# Substitutions in an antibody Fv against a YdhG-like protein

The starting design was an antibody Fv modelled against a bacterial YdhG-like domain-containing protein.

Starting design: VH: QVQLQESGPGLVKPSQTLSLTCSFSGFSFSLRSVVIGWIRQPSGKGLEWLAHIFYDDVKSYNPSLKSRLTISKDTSKNQVSLKITSVTAADTAVYFCARMYAIFWAMDSWGQGTLVTVSS VL: DIQMTQSTSSLSASVGDRVTITCRASQSISKRLNWYQQKPGKAVKLLIYWANLLESGVPSRFSGSGSGTDYTLTISSLQQEDFATYFCQQGYSLPLTFGQGTKLEIK

Target: MAENKTKATDASIDAYIASRANAQQAADCLVLMTLLEKLTQHAPKMWGPSIVGFDSYRYTYDSGRSGEAPLAGFAIRGRELVVYLSCEDNDEPLFAKLGKHKMSKSCLYFKQLADLDLSVLEQLIVNSIQSVKRRYG

The two are predicted to dock like this:
């Protein structure tokens, strides 16, 4: 068996945020970290150079290879923030209520938390965690 | 499951030191956003935040009582303690410990409370 | 210090009613407002944090709203078990401060 290339690291979260975030993004990252720490009950860790991840799960490809991924996480991507979501079809009404965003695959892109309904985002994150746990847990 | 439980002396004489212990289980007191704090409620009155402590020993105190308060932790025992010096009848209250999350400053798990009466 | 005022100390309502409880801060607290439920002899329970985030395990009939200085807790359909005292608390600055409480009595 072989490990996936992306793995949890002990790199400094504070250094990552200081190097990538403007003041507004840094404030939003503190909110996301606290929220995800509360929802997962795990401390953040760096996953590769750019993903702040909370907890982990193991998956196996059809080939028999296995890997790890963060259960929940976010990243700073230029002028946008990304939250990683494992979406299901019944999440569609929540996205309609969420505010200014773009979805690409499992990546929720947005410029600032103030553009979103935070209670809707929280529900989407809860749903994503539950979805991952049903599939891989 | 998350649990917090307060223990204290029940009765304390004026001018003495009140010592309280919060014993907790069901969570790790090593998460960067988790805080343990003390809140009190005099009979028939509102809630008053007293002090809190982070896992890395950063502490905060209510300024109105700061000179009389000492908060400390013993991570090997999963305990947080509060001392209040020079007590008076005004310190008679139910004392709660609670888990909090920084940034939100929300107390998401509370103990049942312990009554402390200051009386001669 | 930020003072938190709950102008109504007691409310009476019937099962099934929609109930609102209000809380006002002496200055803007930018949605850093938490709501708690207290029943005699029981541990205090967090209901809502940061104005409108529902705590895990809290029934969806509870909701929060507000901004700036004015905040509300709403119970959309009052149940027998909702008889309690409700407190707001600001988390904007230290010292953390609570409202005086609103006692909800069921007719």
């Amino acid at each position: 068996m072989a490990e996936n290339k992306t793995k949890a690291t002990d790199a400094s979260i504070d250094a990552y945020i200081a190097s990538r975030a403007n003041a507004q993004q840094a404030a939003d990252c503190l909110v996301l970290m606290t929220l995800l720490e509360k929802l997962t009950q795990h401390a953040p860790k760096m996953w590769g150079p750019s993903i702040v991840g909370f907890d982990s799960y193991r998956y196996t490809y059809d080939s028999g290879r296995s890997g790890e991924a963060p259960l929940a996480g976010f990243a700073i991507r230029g002028r946008e923030l990304v939250v990683y979501l494992s979406c299901e079809d019944n999440d569609e009404p929540l996205f309609a209520k969420l505010g200014k965003h773009k979805m690409s695959k499992s990546c929720l892109y947005f410029k600032q938390l103030a553009d979103l309904d935070l209670s809707v985002l929280e529900q989407l994150i809860v749903n994503s965690i539950q979805s991952v746990k049903r599939r891989y847990g | 499951q998350v649990q917090l439980q307060e223990s204290g002396p029940g009765l304390v004489k004026p001018s003495q030191t009140l010592s309280l212990t919060c014993s907790f289980s069901g969570f790790s007191f090593s998460l960067r956003s988790v805080v343990i704090g003390w809140i009190r409620q005099p009979s028939g009155k509102g809630l008053e935040w007293l002090a809190h402590i982070f896992y890395d020993d950063v502490k905060s105190y209510n300024p109105s009582l700061k000179s009389r308060l000492t908060i400390s932790k013993d991570t090997s025992k999963n305990q947080v303690s509060l001392k209040i010096t020079s007590v008076t009848a005004a310190d008679t209250a139910v004392y709660f410990c609670a888990r909090m999350y920084a940034i939100f400053w929300a107390m998401d798990s509370w103990g049942q409370g312990t009554l402390v009466t200051v009386s001669s | 210090d930020i003072q938190m005022t709950q102008s109504t100390s007691s409310l009476s309502a019937s099962v099934g009613d929609r109930v609102t409880i209000t809380c006002r801060a002496s200055q803007s607290i930018s949605k850093r407002l938490n709501w708690y439920q207290q029943k005699p002899g029981k541990a205090v329970k967090l209901l809502i944090y940061w104005a409108n985030l529902l705590e895990s395990g809290v029934p969806s009939r509870f909701s929060g709203s507000g901004s700036g200085t004015d905040y509300t807790l709403t119970i959309s359909s009052l149940q027998q078990e909702d008889f309690a005292t409700y407190f707001c608390q600001q988390g904007y600055s230290l010292p953390l401060t609570f409202g005086q409480g609103t006692k909800l009595e069921i007719k």

Binder residues carry H: for the heavy chain or L: for the light chain, and target residues have no prefix. Numbering is sequential along each chain. However plausible, the structures and binding effects described here were computed, not measured.

The Fv sat across a largely helical surface. In CDR-H1, H:L31 lay against E37, Q41, H42 and A43, H:R32 formed a salt bridge with D14, and H:S33 hydrogen-bonded to E37. In CDR-H3, H:R99 and H:Y101 hydrogen-bonded to Q41, while H:I103 and H:F104 together covered V31, T34 and L35. Target K38 paired with H:D108 and L:E55 and rested against H:Y101 and L:Y49. The light chain also reached V31, L118, S119 and E122. This design was the first baseline, meaning the best design so far, from which each variant was made and against which it was judged.

## H:I103->A

With H:I103->A, the modelled interaction got stronger. This CDR-H3 isoleucine had touched V31 and T34. Alanine kept both and added L30, while H:F104 gained V31 and H:R99 lost its hydrogen bond to Q41. Removing a bulky, branched side chain probably let the loop settle closer to the helix. The variant became the baseline.

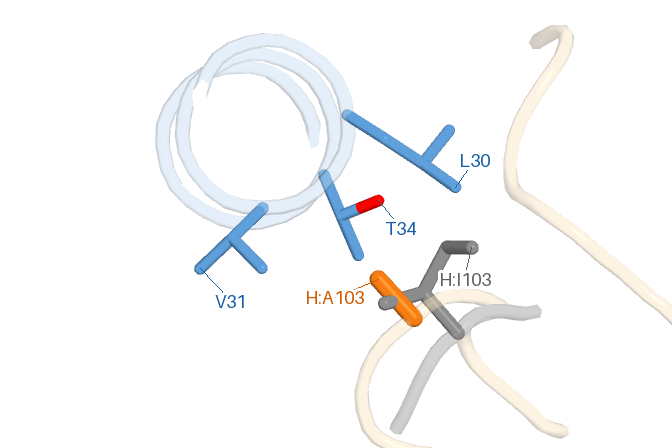
H:I103->A with target L30, V31 and T34, showing the old side chain in gray, the new one in orange and target residues in blue. Each close-up shows one of several predicted models, with close polar atoms joined by dashes; the text goes by what most predictions agree on, which may be fewer bonds.

## H:R32->W/H:D108->Q/L:Y49->D

The predicted effect of H:R32->W/H:D108->Q/L:Y49->D was strongly negative. Tryptophan spread over L30, M33 and T34 but gave up the D14 salt bridge. H:Q108 and L:D49 only grazed K38, and the tyrosine's hydrogen bond to E122 disappeared. The pose shifted, also parting L:E55 from K38 and breaking the bond from H:Y101 to Q41. Lost charge pairing plausibly outweighed the added packing, though no single substitution could be blamed.

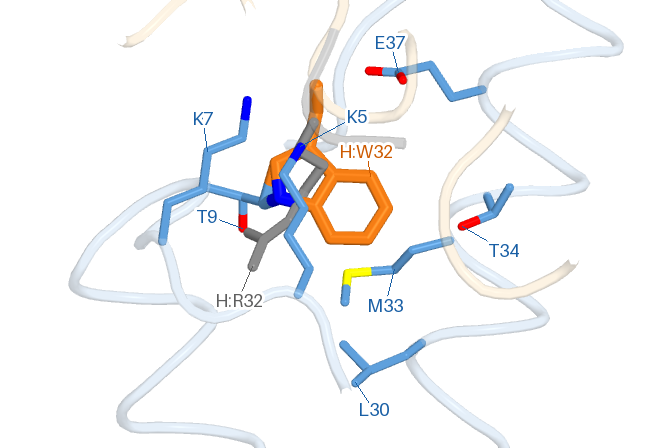
H:R32->W with target K5, K7, T9, L30, M33, T34 and E37.

## H:S33->N/H:V34->N/L:Y49->D

H:S33->N/H:V34->N/L:Y49->D was expected to hurt badly. In the baseline, H:S33 had hydrogen-bonded to E37 and L:Y49 had engaged K38 and E122, while H:V34 had no consistent contact. The variant could not be placed reliably, so its contacts were unknown. It shared L:Y49->D with the previous variant, which cast suspicion on that substitution without isolating it.

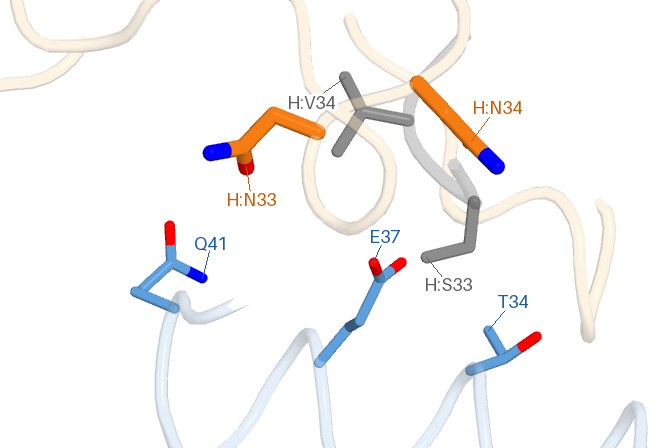
H:S33->N/H:V34->N laid onto the baseline pose, with target T34, E37 and Q41.

## H:S33->T

H:S33->T made the modelled interaction much weaker. Threonine preserved the CDR-H1 serine's contact with T34 and its hydrogen bonding to E37, and even added packing against E37, so the contacts did not explain the loss. Perhaps the extra methyl group strained a closely fitted loop.

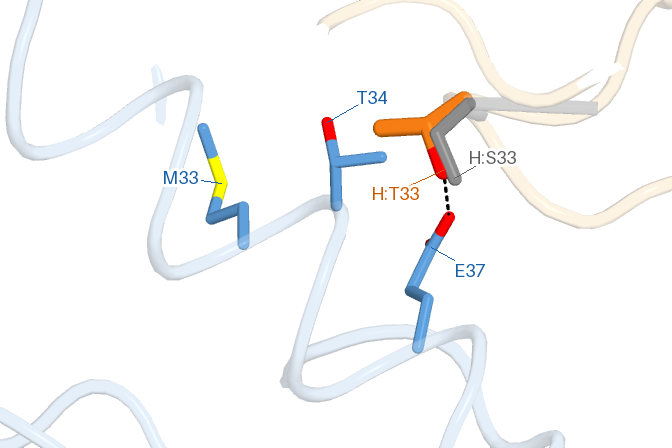
H:S33->T beside target M33, T34 and E37.

## L:L53->R

For L:L53->R, the predicted effect was large and negative. The CDR-L2 leucine had rested on L118 and S119, and with arginine no dependable pose emerged. Although the acidic E122 lay nearby, a long, charged side chain probably made a poor replacement for leucine's nonpolar packing.

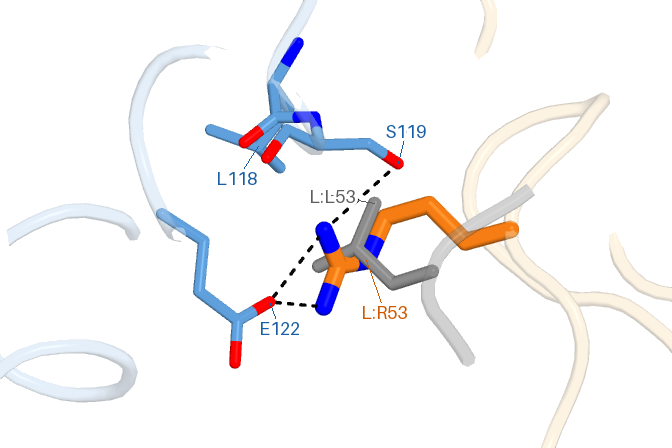
L:L53->R with target L118, S119 and E122.

## L:W50->I

The modelled interaction got weaker with L:W50->I. The broad tryptophan ring in CDR-L2 had spanned V31 and L118. Isoleucine reached only L118, and H:F104 lost V31 too. Being hydrophobic was apparently not enough here: the side chain also needed the breadth to cover the patch.

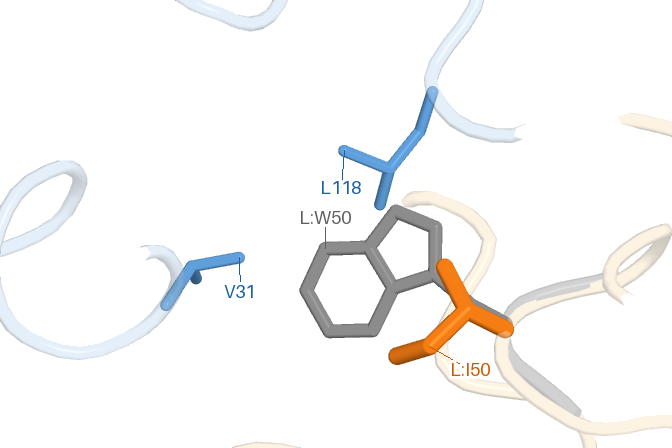
L:W50->I with target V31 and L118.

## H:L31->S/H:Y101->E/L:W50->L

Together, H:L31->S/H:Y101->E/L:W50->L weakened the modelled interaction greatly, and the pose became uncertain. H:L31 had covered E37 and the loop from Q41 to A43, H:Y101 had met T34, K38 and Q41, and L:W50 had bridged V31 and L118. Each replacement was smaller, and glutamate may also have repelled E37, but their separate costs could not be told apart.

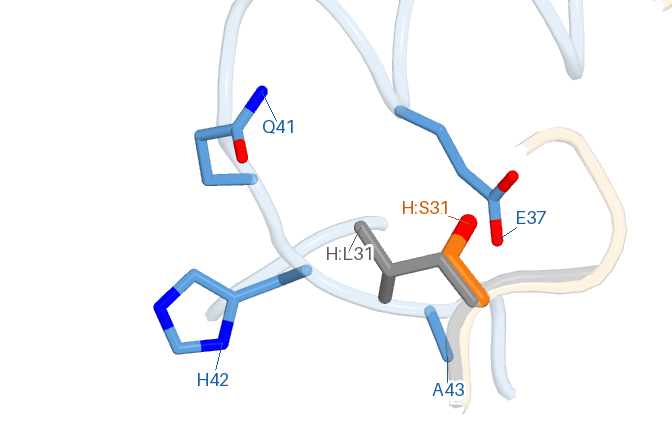
H:L31->S laid onto the baseline pose, with target E37, Q41, H42 and A43.

## L:Y49->E

L:Y49->E was expected to hurt. This framework tyrosine had lain against K38 and hydrogen-bonded to E122. Glutamate formed a salt bridge with K38, but H:D108 lost its own, and the new carboxylate sat close to the like charge of E122. H:F104 gained contact with L118. The variant seemingly traded one ion pair for another and added repulsion, a reason to check every neighbour of a new charge.

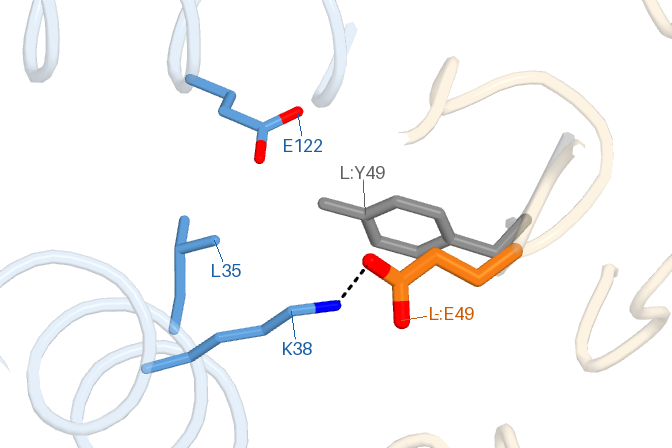
L:Y49->E with target L35, K38 and E122.

## H:S33->N/H:A102->E/H:F104->Y

H:S33->N/H:A102->E/H:F104->Y had a sharply negative predicted effect and yielded no trustworthy pose. Previously, H:S33 had bonded to E37, H:A102 had made a backbone hydrogen bond with T34, and H:F104 had covered V31, T34 and L35. Crowding at H:33, a charge close to the helix or a hydroxyl on a mostly nonpolar patch could each have contributed.

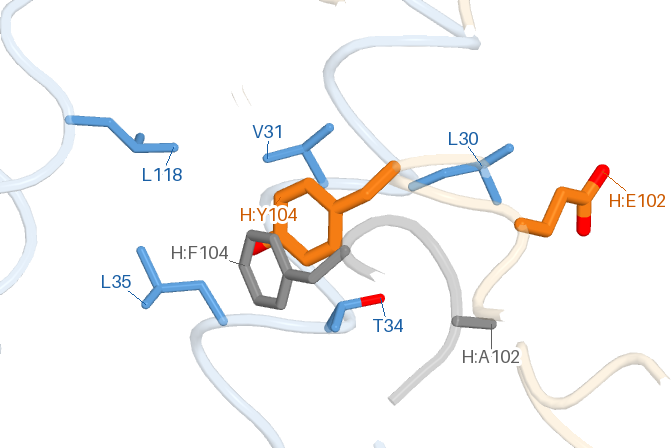
H:A102->E/H:F104->Y with target L30, V31, T34, L35 and L118.

## H:Y101->W

The predicted effect of H:Y101->W was positive. This CDR-H3 tyrosine had touched T34 and K38 and hydrogen-bonded to Q41. Tryptophan gave up that bond but lay across T34, E37, K38 and Q41. Target T34 also gained a hydrogen bond from H:S33 and a backbone one with H:A103, which let go of L30. Covering successive helical turns with a larger ring was apparently worth more than the hydroxyl. The substitution joined H:I103->A in the baseline.

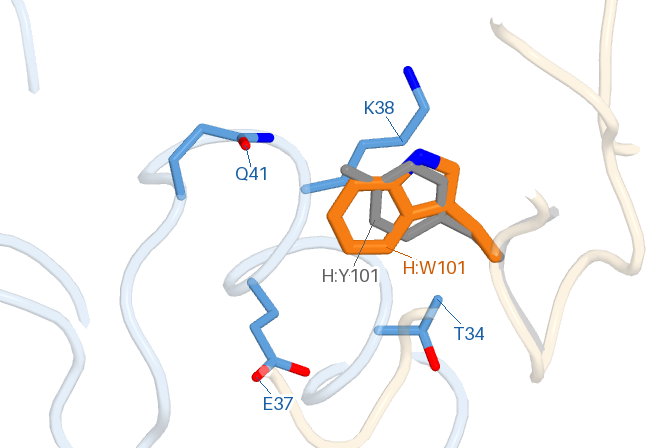
H:Y101->W with target T34, E37, K38 and Q41.

## H:D56->N

H:D56->N left the modelled interaction weaker. Neither aspartate nor asparagine at this CDR-H2 position made lasting contact with the target. Elsewhere, H:L31 lost its packing against E37, which hinted at an indirect effect but offered no clear explanation.

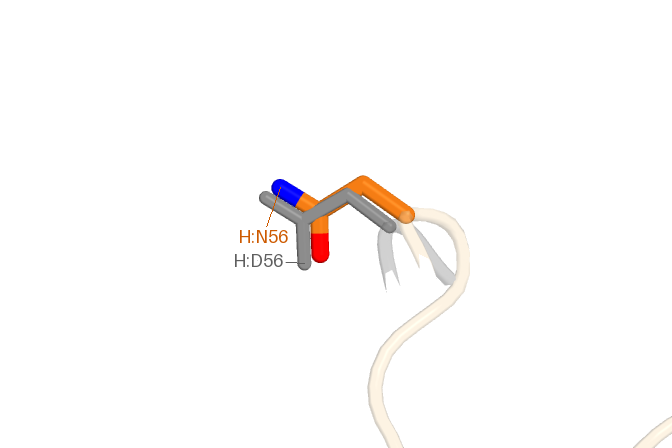
H:D56->N, with no target residue near enough to be drawn.

## H:V35->A/H:D56->N/L:S30->D

H:V35->A/H:D56->N/L:S30->D was expected to help. These positions, in CDR-H1, CDR-H2 and CDR-L1, had no persistent target contacts before or after, leaving the gain unexplained. Because H:D56->N alone had been unfavourable, the benefit presumably came from the other substitutions or from the combination, perhaps through loop shape or longer-range electrostatics. All three were carried into the baseline.

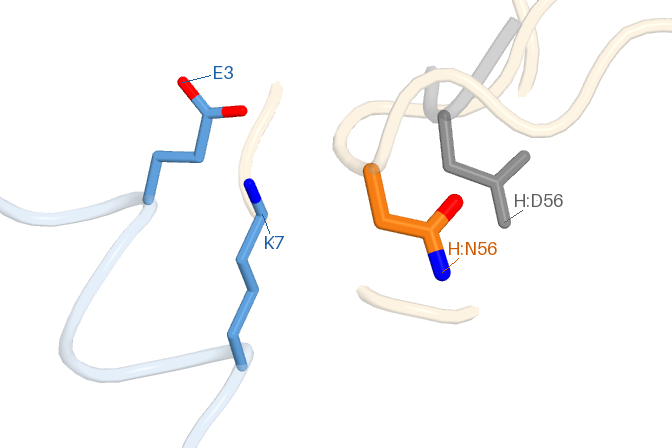
H:D56->N with target E3 and K7.

## H:L31->I

With H:L31->I, the predicted effect was negative. Isoleucine kept the CDR-H1 leucine's contacts with E37, Q41 and A43 but missed H42. The two residues are isomers, so shape was the likely cause: leucine branches farther from the backbone, which may have suited this target loop better.

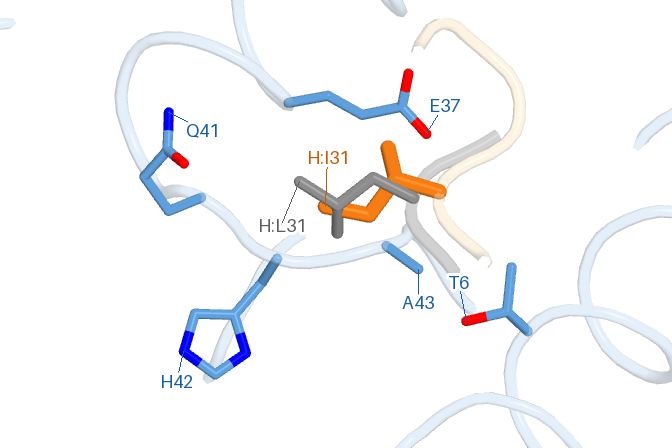
H:L31->I with target T6, E37, Q41, H42 and A43.

## H:W101->P

The modelled interaction became far weaker with H:W101->P, and the Fv could no longer be positioned with confidence. Proline removed the ring that had covered T34, E37, K38 and Q41. It also restricts the backbone and lacks an amide hydrogen, so it may have distorted CDR-H3.

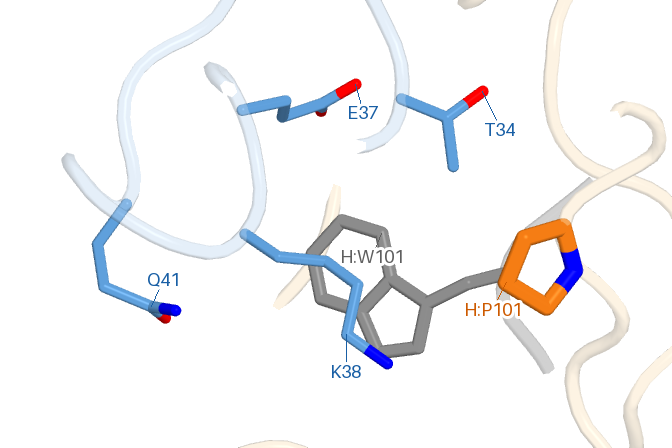
H:W101->P with target T34, E37, K38 and Q41.

## H:S33->G/H:Y55->R/H:W101->Y

H:S33->G/H:Y55->R/H:W101->Y was expected to hurt severely, and its pose was unresolved. Glycine removed the serine hydroxyl beside E37, arginine added charge at a CDR-H2 position without regular target contact, and tyrosine shrank the ring lying along the helix. Tyrosine at H:101 had supported a defined pose earlier, so that reversal alone was unlikely to account for everything.

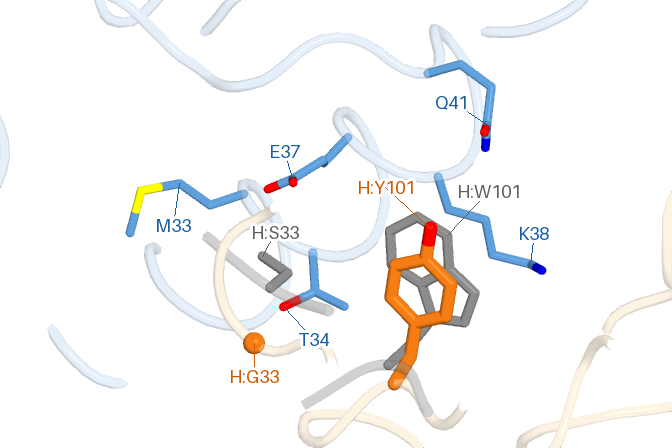
H:S33->G/H:W101->Y with target M33, T34, E37, K38 and Q41.

## L:L54->R

L:L54->R left the modelled interaction essentially unchanged. This CDR-L2 leucine had only brushed E122, and arginine found no stable partner. Unlike neighbouring L:53, the position probably tolerated arginine because it had little packing to lose. The substitution was not kept.

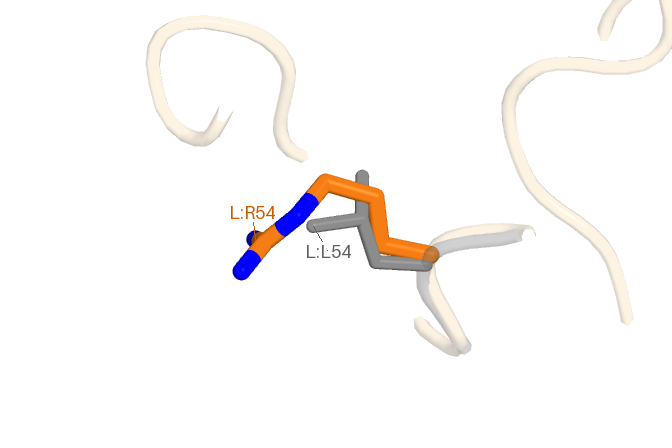
L:L54->R, with no target residue close enough to show.

## The final design and what the target favors

The best design overall combined H:V35->A/H:D56->N/H:Y101->W/H:I103->A/L:S30->D. Its modelled interaction was far stronger than that of the start, and its interface was predicted with confidence.

Final design: VH: QVQLQESGPGLVKPSQTLSLTCSFSGFSFSLRSVAIGWIRQPSGKGLEWLAHIFYNDVKSYNPSLKSRLTISKDTSKNQVSLKITSVTAADTAVYFCARMWAAFWAMDSWGQGTLVTVSS VL: DIQMTQSTSSLSASVGDRVTITCRASQSIDKRLNWYQQKPGKAVKLLIYWANLLESGVPSRFSGSGSGTDYTLTISSLQQEDFATYFCQQGYSLPLTFGQGTKLEIK

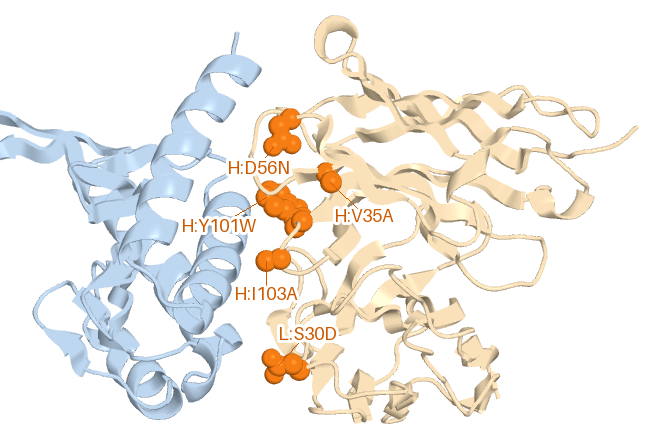
The whole final complex, with the target in pale blue, the binder in pale orange and side chains that differ from the start as orange spheres.

The predictions favored close coverage of the target from V31 to Q41. In CDR-H3, that meant a broad tryptophan at H:101 and a small alanine at H:103, beside the retained phenylalanine at H:104. In CDR-H1, they preferred leucine at H:31 against the loop around H42 and a compact serine at H:33 bonded to E37. The light chain covered the nonpolar patch around L118 best with a wide aromatic ring at L:50 and leucine at L:53.

Around this packing, the favored designs kept acidic partners for K38 at H:108 and L:55, arginine at H:32 for D14, and tyrosine at L:49 between K38 and E122, although those salt bridges were never tested singly.

The predictions argued against branching next to the backbone at H:31, H:33 and H:103, proline at H:101, a smaller side chain at L:50, arginine at L:53, and an acid at L:49 beside E122.